# Designing a minibinder against adenylate kinase

The surface covered by this 63-residue minibinder consists of an exposed beta strand and the helices on either side of it. It belongs to adenylate kinase from a Marinimicrobia bacterium, and it offers backbone hydrogen bonds, nonpolar patches and charged side chains. All structures and binding effects described here are computed, and none of the binders has been made or tested.

Target sequence: MRLIFIGPPGVGKGTQATLIKDHFDILHLSTGDILREEIAQQSGVGIKATSFMDRGHLVPDNILLEMMEKRLQQPDAENGYLLDGFPRTIPQAEGLDDILERTKQILDAVVSIKLDTDTIVKRLSSRRS

Starting binder sequence: MIKIYVRKNFKEAEFPILLENGKPKVLVIKLVNGKLKVWPPSVPEKDASEDASPYGLEFEIIN

Predicted starting complex, target first:
């Protein structure tokens, strides 16, 4: 089971994510966790991300997507995952869709606590339109 | 409110849903003839509903 979980931080989001992750016995992933792992490993992309963060800048999408592609192919992600809080923009959704196509992974569902997520979710289609 | 998006090839899964009262409930979600149905697993499929609003849910089918 491969799932996207979208919504603002707030009451019930963490509890809902835990219910899903435990029910399906899948890995709970966030961009924050992926980023912290790369930095702790002192990887090439982790060092690049640290440089942006030390200057008070957001980590660029291309760096996040590189980390994401690497992470989603790890053995502990083979049973599936709950991807929490990503994508947040149309370019990020397009980049994730490209990753899933290249890695031959299929999303089963998107769970959204936030209203008006239709545009972002529709960009995660394996068929454009 | 929770909105669940599924692909047209989605079949069936049980989803744990945190209801608005803070209590968890497991619901069967199944795509049947282009329509999503929802019901508790303790209830027969013949009693499935297309109306998910009692559970604080909306659905959308995507490509």
């Amino acid at each position: 089971m491969r799932l996207i979980f979208i919504g603002p931080p707030g009451v019930g989001k963490g509890t809902q994510a835990t219910l899903i992750k435990d029910h399906f016995d899948i890995l709970h992933l966030s961009t924050g966790d992926i980023l912290r792992e790369e930095i702790a490993q002192q990887s090439g992309v982790g060092i690049k991300a640290t440089s942006f963060m030390d200057r008070g800048h957001l980590v660029p999408d291309n760096i996040l997507l590189e980390m994401m592609e690497k992470r989603l192919q790890q053995p502990d992600a083979e049973n599936g995952y709950l991807l929490d809080g990503f994508p947040r923009t149309i370019p990020q959704a397009e980049g994730l869709d490209d990753i899933l196509e290249r890695t031959k992974q299929i999303l089963d569902a998107v769970v959204s606590i936030k209203l008006d997520t239709d545009t972002i979710v529709k960009r995660l289609s394996s068929r454009r339109s | 409110m929770i909105k669940i998006y599924v692909r047209k090839n989605f079949k069936e899964a049980e989803f744990p849903i945190l209801l608005e009262n803070g209590k968890p409930k497991v619901l069967v979600i199944k795509l049947v003839n282009g329509k999503l149905k929802v019901w508790p697993p303790s209830v027969p499929e013949k009693d499935a509903s297309e109306d998910a609003s009692p559970y604080g849910l909306e659905f959308e089918i995507i490509n």

The binder's first strand pairs with the target's backbone at V110 and S112, while its second strand follows the target helix that carries Q16, L19, H23 and F24. Each mutant is built from the reference, meaning the best design so far, and compared with it. Substitutions are always in the binder and carry forward only when the mutant becomes the reference.

## F15L and N63D

Binder F15, in the second strand, rests against target L3 and F24, while the terminal N63 grazes target S125 and R127. What happens when they become leucine and aspartate?

The mutant is expected to be a weaker binder. L15 meets target I20 and F24, D63 has no lasting contact, and binder R7 loses its hydrogen bond to the backbone of target L124. Leucine may fit this nonpolar patch less well than a ring, though this pair cannot separate the two effects.

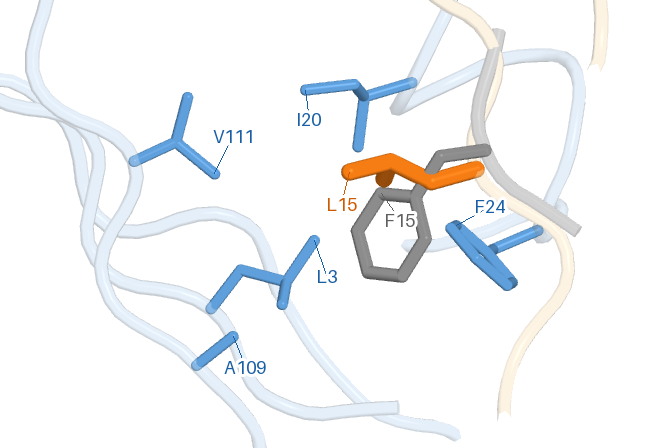
F15L, with the old side chain in gray, the new one in orange, and target residues including L3, I20 and F24 in blue. Dashes in these pictures mark polar contacts in a single prediction; only those that persist from model to model count as bonds in the text.

## R7W and P16Y

The binder's loop residue R7 hydrogen-bonds to the target backbone at L107 and L124. Binder P16 nestles among target L19, I20 and H23, with a backbone hydrogen bond to Q16. How do aromatic replacements fare?

They are predicted to weaken binding greatly, and the mutant cannot be placed reliably on the target. Tyrosine may be too large for the space proline fills, and tryptophan cannot reproduce arginine's hydrogen bonding. Either could be responsible.

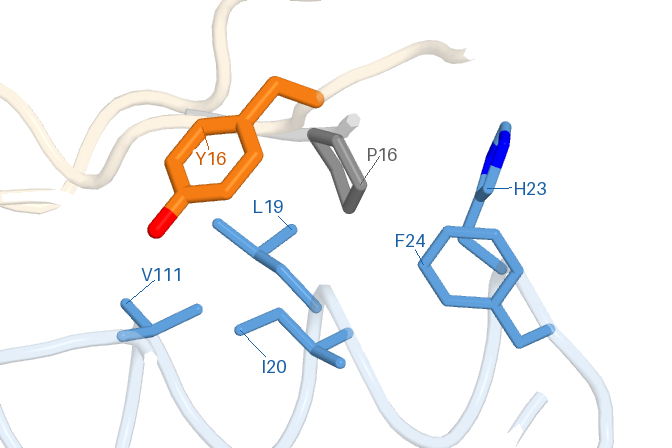
P16Y overlaid on the reference pose, beside target L19, I20 and H23.

## S42D and Y55F

S42 and Y55 lie in binder loops, and neither keeps contact with the target. What follows from adding a charge at one and removing a hydroxyl at the other?

Predicted binding is essentially unchanged, so the reference stays. The new residues also remain off the interface, which probably explains the tolerance.

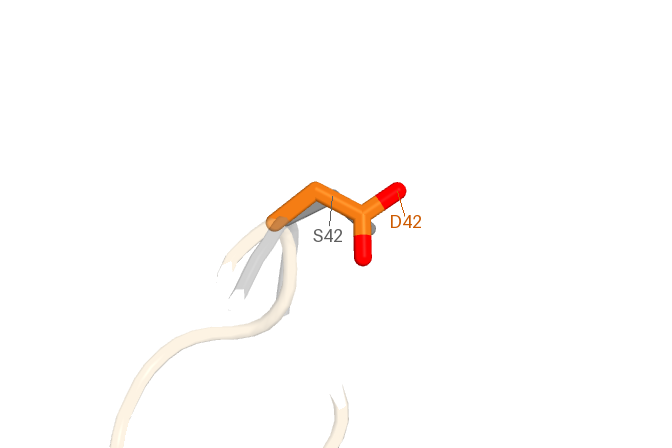
S42D, with no target residue near enough to show.

## L18F and E58K

Binder L18, in the second strand, lies against target G12, T15 and L19 and bonds through its backbone to Q16. Binder E58, in the fifth strand, brushes target L115. What is the effect of a ring at 18 and a charge reversal at 58?

The combination is computed to be unfavorable. F18 keeps the backbone bond but shifts its packing from target G12 to Q16, which binder I2 no longer leans on. K58 stays clear of the target. The ring may be too bulky for leucine's niche, although the charge reversal could also contribute.

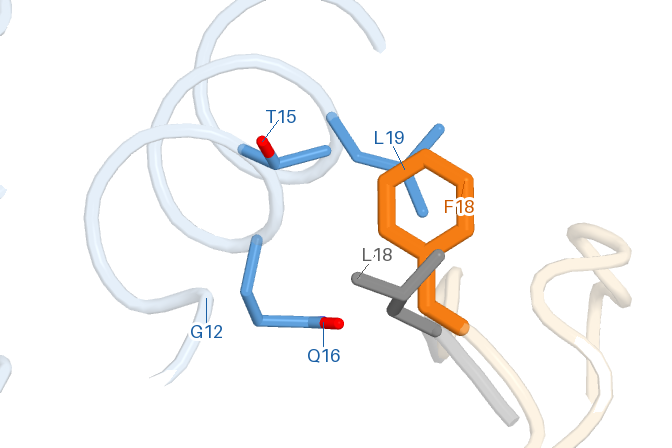
L18F among target G12, T15, Q16 and L19.

## V26L and I62L

In the binder's third strand, V26 touches target H23. Near the binder's end, I62 only skims target V121 and K122. Does leucine at both positions make a difference?

This mutant is expected to be a stronger binder, and it becomes the reference. L26 still meets target H23, and L62 settles against target V121 and S125, although binder R7 loses its bond to target L124. A closer fit at 62 is a plausible reason, but neither substitution is tried alone.

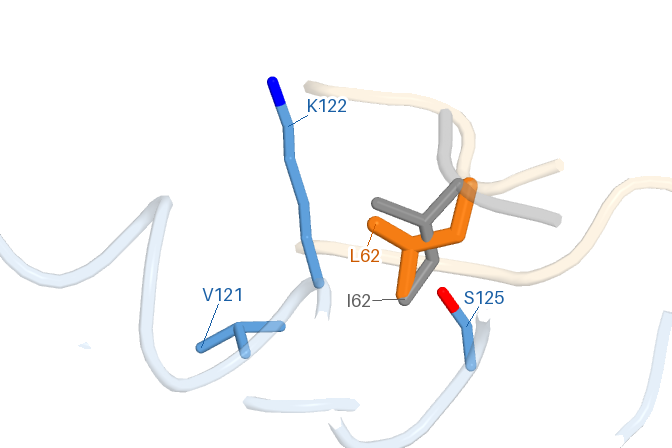
I62L next to target V121, K122 and S125.

## F15L

Binder F15 still lies against target L3 and F24. What does leucine do here without a second substitution?

It is predicted to weaken binding. L15 again contacts target I20 and F24, and this time the effect belongs to position 15 alone. Being nonpolar seems insufficient: a broad aromatic face probably suits the neighborhood of target F24 better.

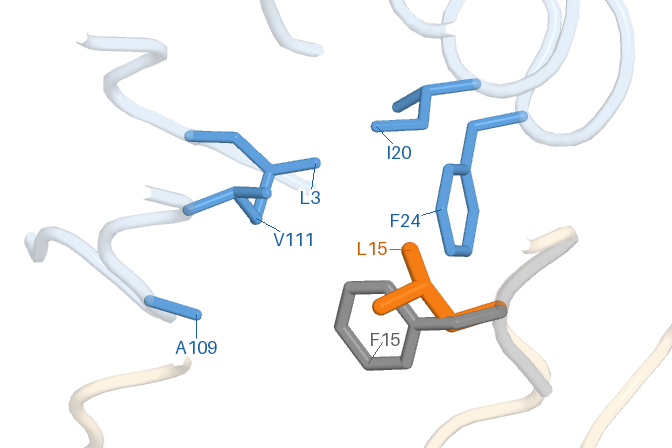
F15L near target L3, I20, F24 and V111.

## A13L and P24M

Binder A13, in the second strand, touches target F24, and binder P24, in the third, touches target L19. What comes of enlarging both nonpolar side chains?

A weaker binder is expected. Both keep their partners, while nearby contacts rearrange: binder F15 moves from target L3 to I20 and V111, and binder L18 loses target L19. The added bulk may disturb neighbors that already fit, and replacing proline may loosen the backbone.

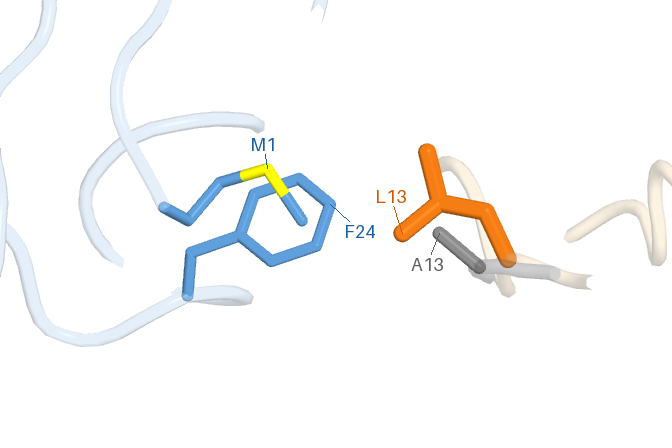
A13L beside target M1 and F24.

## K3Y and E58Q

Binder K3 pairs its backbone with target S112 and forms a salt bridge with target D118. Binder E58 makes glancing contact with target L115. How does the design respond to neutral residues at both sites?

Computed binding stays about level, and the mutant is not adopted. Y3 keeps the backbone pairing and lies along target K114, while Q58 has no regular partner. Binder R7 gains a backbone bond and a salt bridge with target D108, so new contacts may offset the lost bridge.

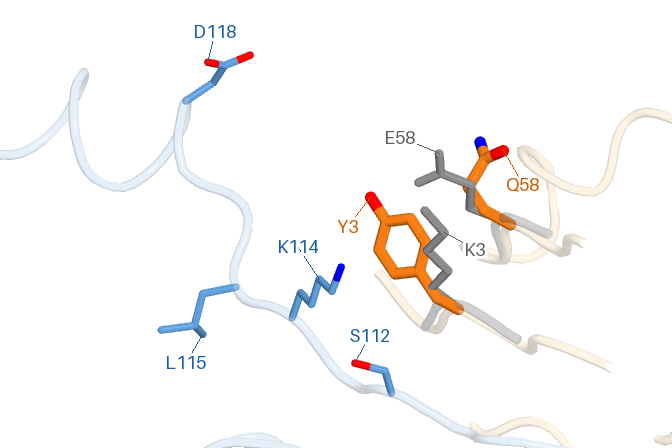
K3Y and E58Q with target S112, K114, L115 and D118.

## R7F and E14Y

In the current reference, binder R7 sits against the similarly charged target R128, and binder E14 bonds through its backbone to target H23. What if both become aromatic?

The pair is computed to be unfavorable. F7 spreads over target L107 through V110, Y14 keeps the backbone bond, and binder K3 comes close to the positive target K114. The contacts give no clear explanation, though a phenyl ring may be a poor neighbor for the acidic target D108.

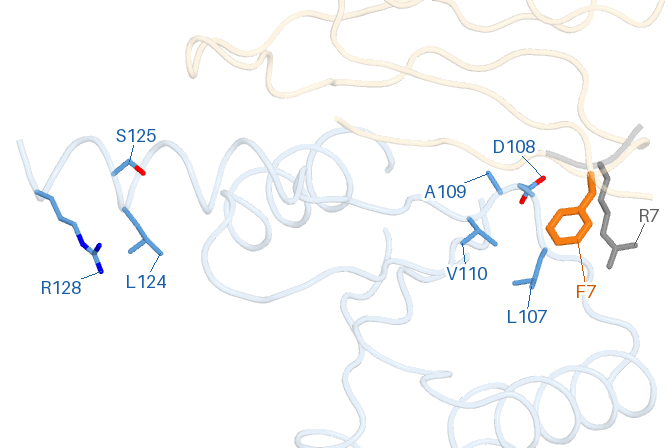
R7F near target L107, D108, V110 and R128.

## V6K and E60Y

Binder V6, in the first strand, lightly meets target D108 and A109. Binder E60, in the fifth, forms a salt bridge with target K122 while lying near the negative target D118. What do lysine and tyrosine bring?

The mutant is expected to be a much weaker binder, with no dependable bound arrangement. Valine favors strands, so lysine may unsettle the pairing strand, while tyrosine gives up the salt bridge. Their shares in the loss are unknown.

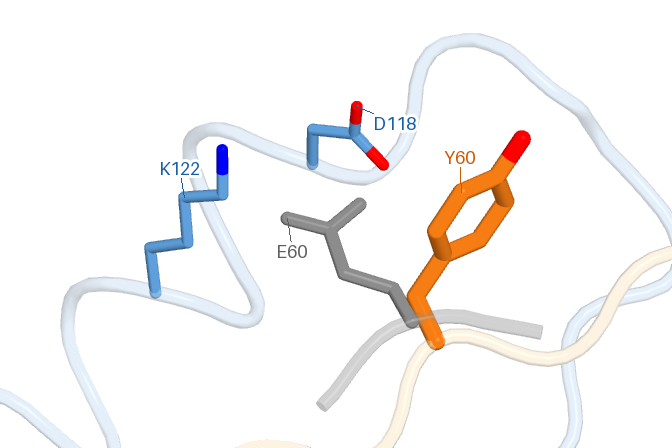
E60Y overlaid on the reference pose, with target D118 and K122.

## I17S

I17, in the binder's second strand, has only marginal contact with target Q16. What happens with a small polar residue in its place?

Serine is predicted to weaken binding sharply. It grazes target Q16 just as isoleucine does. Binder R7 gains target D108 and binder F15 loses target L3, but both shifts also occur with K3Y and E58Q, so the contacts do not explain the drop. I17 may instead support the binder's fold, holding its neighbors P16 and L18 in position.

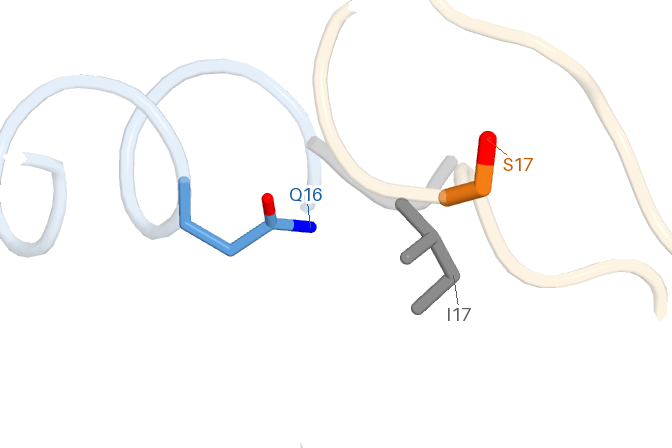
I17S beside target Q16.

## Y5N and F10K

Binder Y5 pairs its backbone with target V110, lies against V110, D118 and V121, and hydrogen-bonds to T117 and D118. The binder's loop residue F10 just reaches target D108. How do asparagine and lysine compare with these rings?

They are computed to be highly unfavorable, leaving the binder's placement uncertain. Asparagine probably lacks the reach and surface to span the target's strand and helix, although F10K may add to the loss.

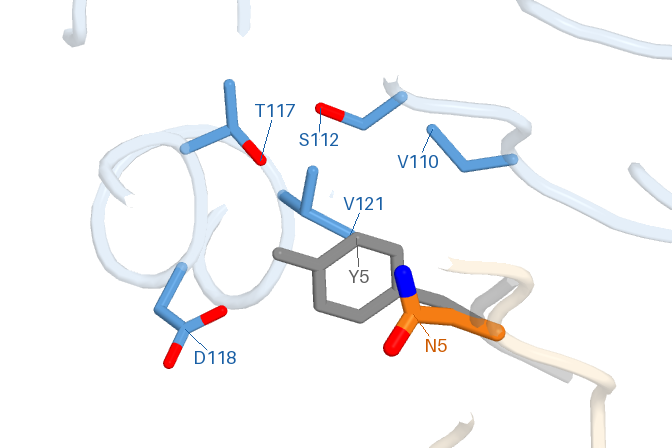
Y5N overlaid on the reference pose, near target V110, T117, D118 and V121.

## Y5K and F10H

Binder Y5 again starts out linking target V110 to T117, D118 and V121, with binder F10 at the fringe of target D108. What about lysine and histidine?

A far weaker binder is expected. K5 retains only the backbone bond to target V110, and H10 makes no persistent contact. Gains at binder I4 and R7 do not compensate. Both mutants at position 5 suggest that tyrosine's ring and hydroxyl matter, but both also remove binder F10.

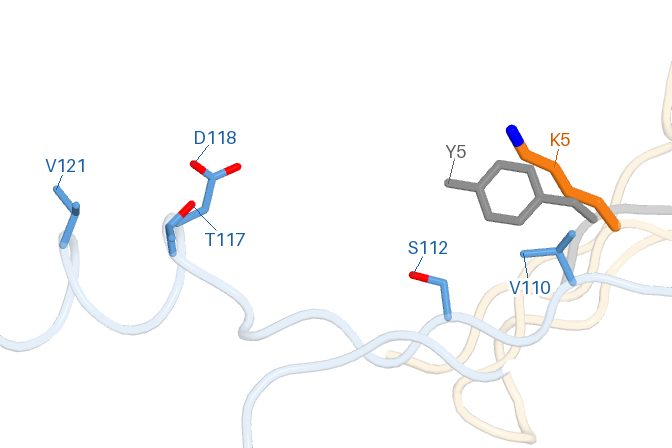
Y5K with target V110, T117, D118 and V121.

## K11E and K46S

Neither K11 nor K46, both in binder loops, holds a contact with the target. Does replacing these positive charges matter?

The change is predicted to strengthen binding, and this mutant becomes the reference. E11 and S46 remain off the interface. Elsewhere, binder I4 meets target V111, binder R7 pairs its backbone with target D108, and binder F15 loses target L3. The benefit is presumably indirect, through overall charge or loop shape, and cannot be assigned to either substitution.

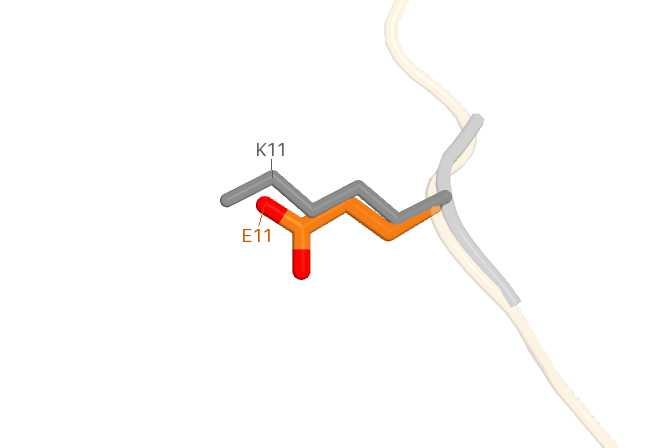
K11E, with no target residue within drawing range.

## I2A and L62R

Binder I2, in the first strand, loosely borders target Q16 and V111 through I113. Binder L62 rests on target V121 and S125. What results from trimming one and charging the other?

Together they are computed to be strongly unfavorable. A2 only skims the target, while R62 hydrogen-bonds to the target backbone at L107 and L124. Binder Y5 loses its packing against target D118, and binder E60 loses its salt bridge with target K122. Arginine may disrupt the fit along this helix, or alanine may leave a gap.

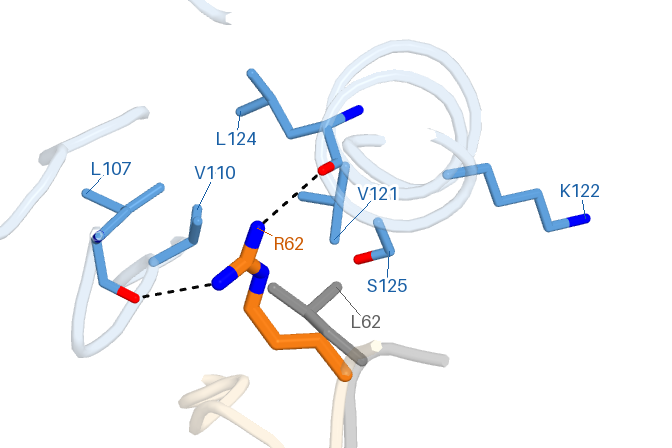
L62R among target L107, V121, L124 and S125.

## I2K and F15I

Binder I2 lies loosely between target Q16 and the target's strand, and binder F15 now leans on target F24. How do lysine and isoleucine serve here?

The mutant is expected to be a much weaker binder. K2 meets target Q16 and I15 keeps target F24, but binder I4 loses target V111 and binder A13 loses target F24. Removing the ring probably hurts, as in F15L, and a charge near the nonpolar target V111 and I113 may cost more.

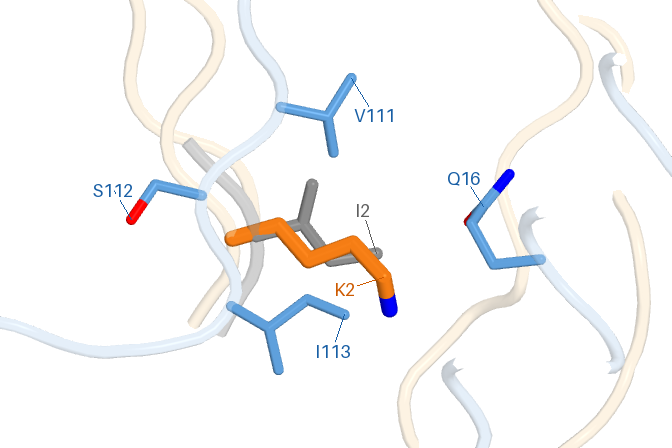
I2K near target Q16, V111, S112 and I113.

## I2W and V6I

Both first-strand positions touch the target lightly, I2 around target Q16 and I113, and V6 at target D108 and A109. What do larger hydrophobic residues do?

They are predicted to weaken binding. W2 reaches target F5, G12, Q16 and I113 and hydrogen-bonds to Q16, while I6 stays peripheral. Binder F10 and F15 gain contacts, but binder I4, A13 and N63 lose some. Accommodating tryptophan may strain the fit elsewhere, although V6I is not ruled out.

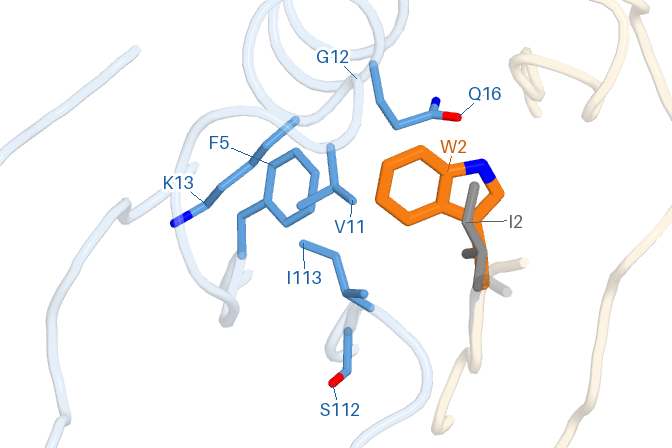
I2W among target F5, G12, Q16 and I113.

## F59L

F59, in the binder's fifth strand, has no sustained contact with the target. What is the effect of exchanging its ring for leucine?

The substitution is computed to be favorable, and the mutant becomes the reference. L59 does not engage the target either, so contacts offer no explanation. It may adjust the binder's internal packing near its interface residues E60 and L62.

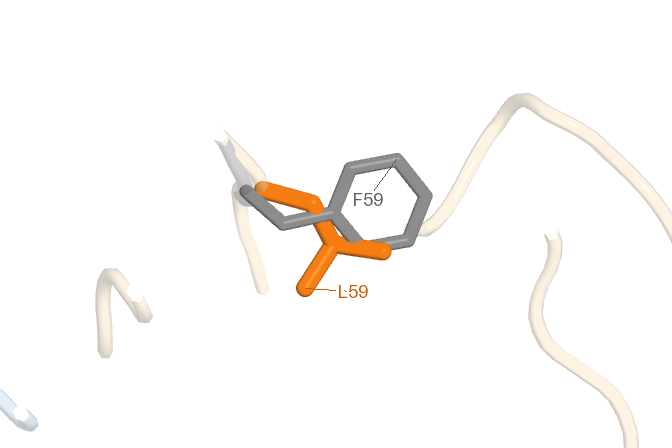
F59L, with no target residue close enough to appear.

## What this target wants from a binder

The best design overall carries K11E, V26L, K46S, F59L and I62L. It is expected to be a much stronger binder than the starting design, and its interface is modelled with confidence.

Final binder sequence: MIKIYVRKNFEEAEFPILLENGKPKLLVIKLVNGKLKVWPPSVPESDASEDASPYGLELEILN

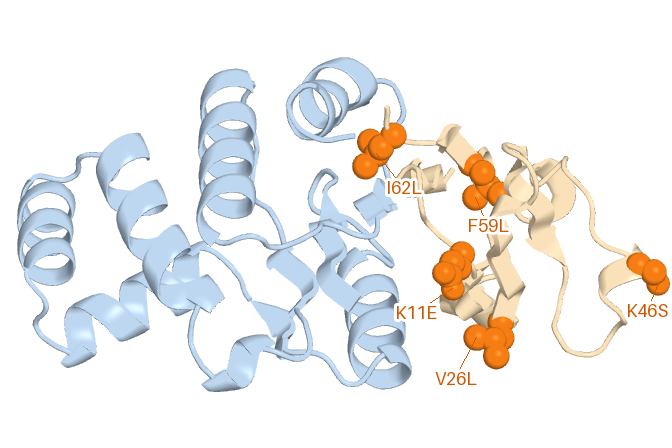
The final complex, with the target in pale blue, the binder in pale orange and the side chains that differ from the start as orange spheres.

The predictions favor a first strand that pairs with the target backbone, joining binder positions 3, 5 and 7 to target S112, V110 and D108. Tyrosine appears best suited to position 5, offering a ring to target V110 and V121 and a hydroxyl to target T117 and D118. Position 3 seems more tolerant. Arginine at 7 and glutamate at 60 complement target D108 and K122, though neither is tested alone.

Along the target helix from T15 to F24, the predictions favor phenylalanine at binder position 15 and modest nonpolar residues around it: A13, P16, L18, P24 and L26. On the opposite helix, leucine at 62 is preferred. Residues with little or no direct contact also count, notably isoleucine at 17, leucine at 59 and the pair E11 and S46.

They argue against removing the rings at binder positions 5 and 15, putting serine at 17, crowding the second strand with larger side chains, or departing from isoleucine at 2, with the caution that most of this evidence comes from paired substitutions. Extra contacts at one residue do not ensure stronger predicted binding, and preserving the fit of the whole interface appears to matter more.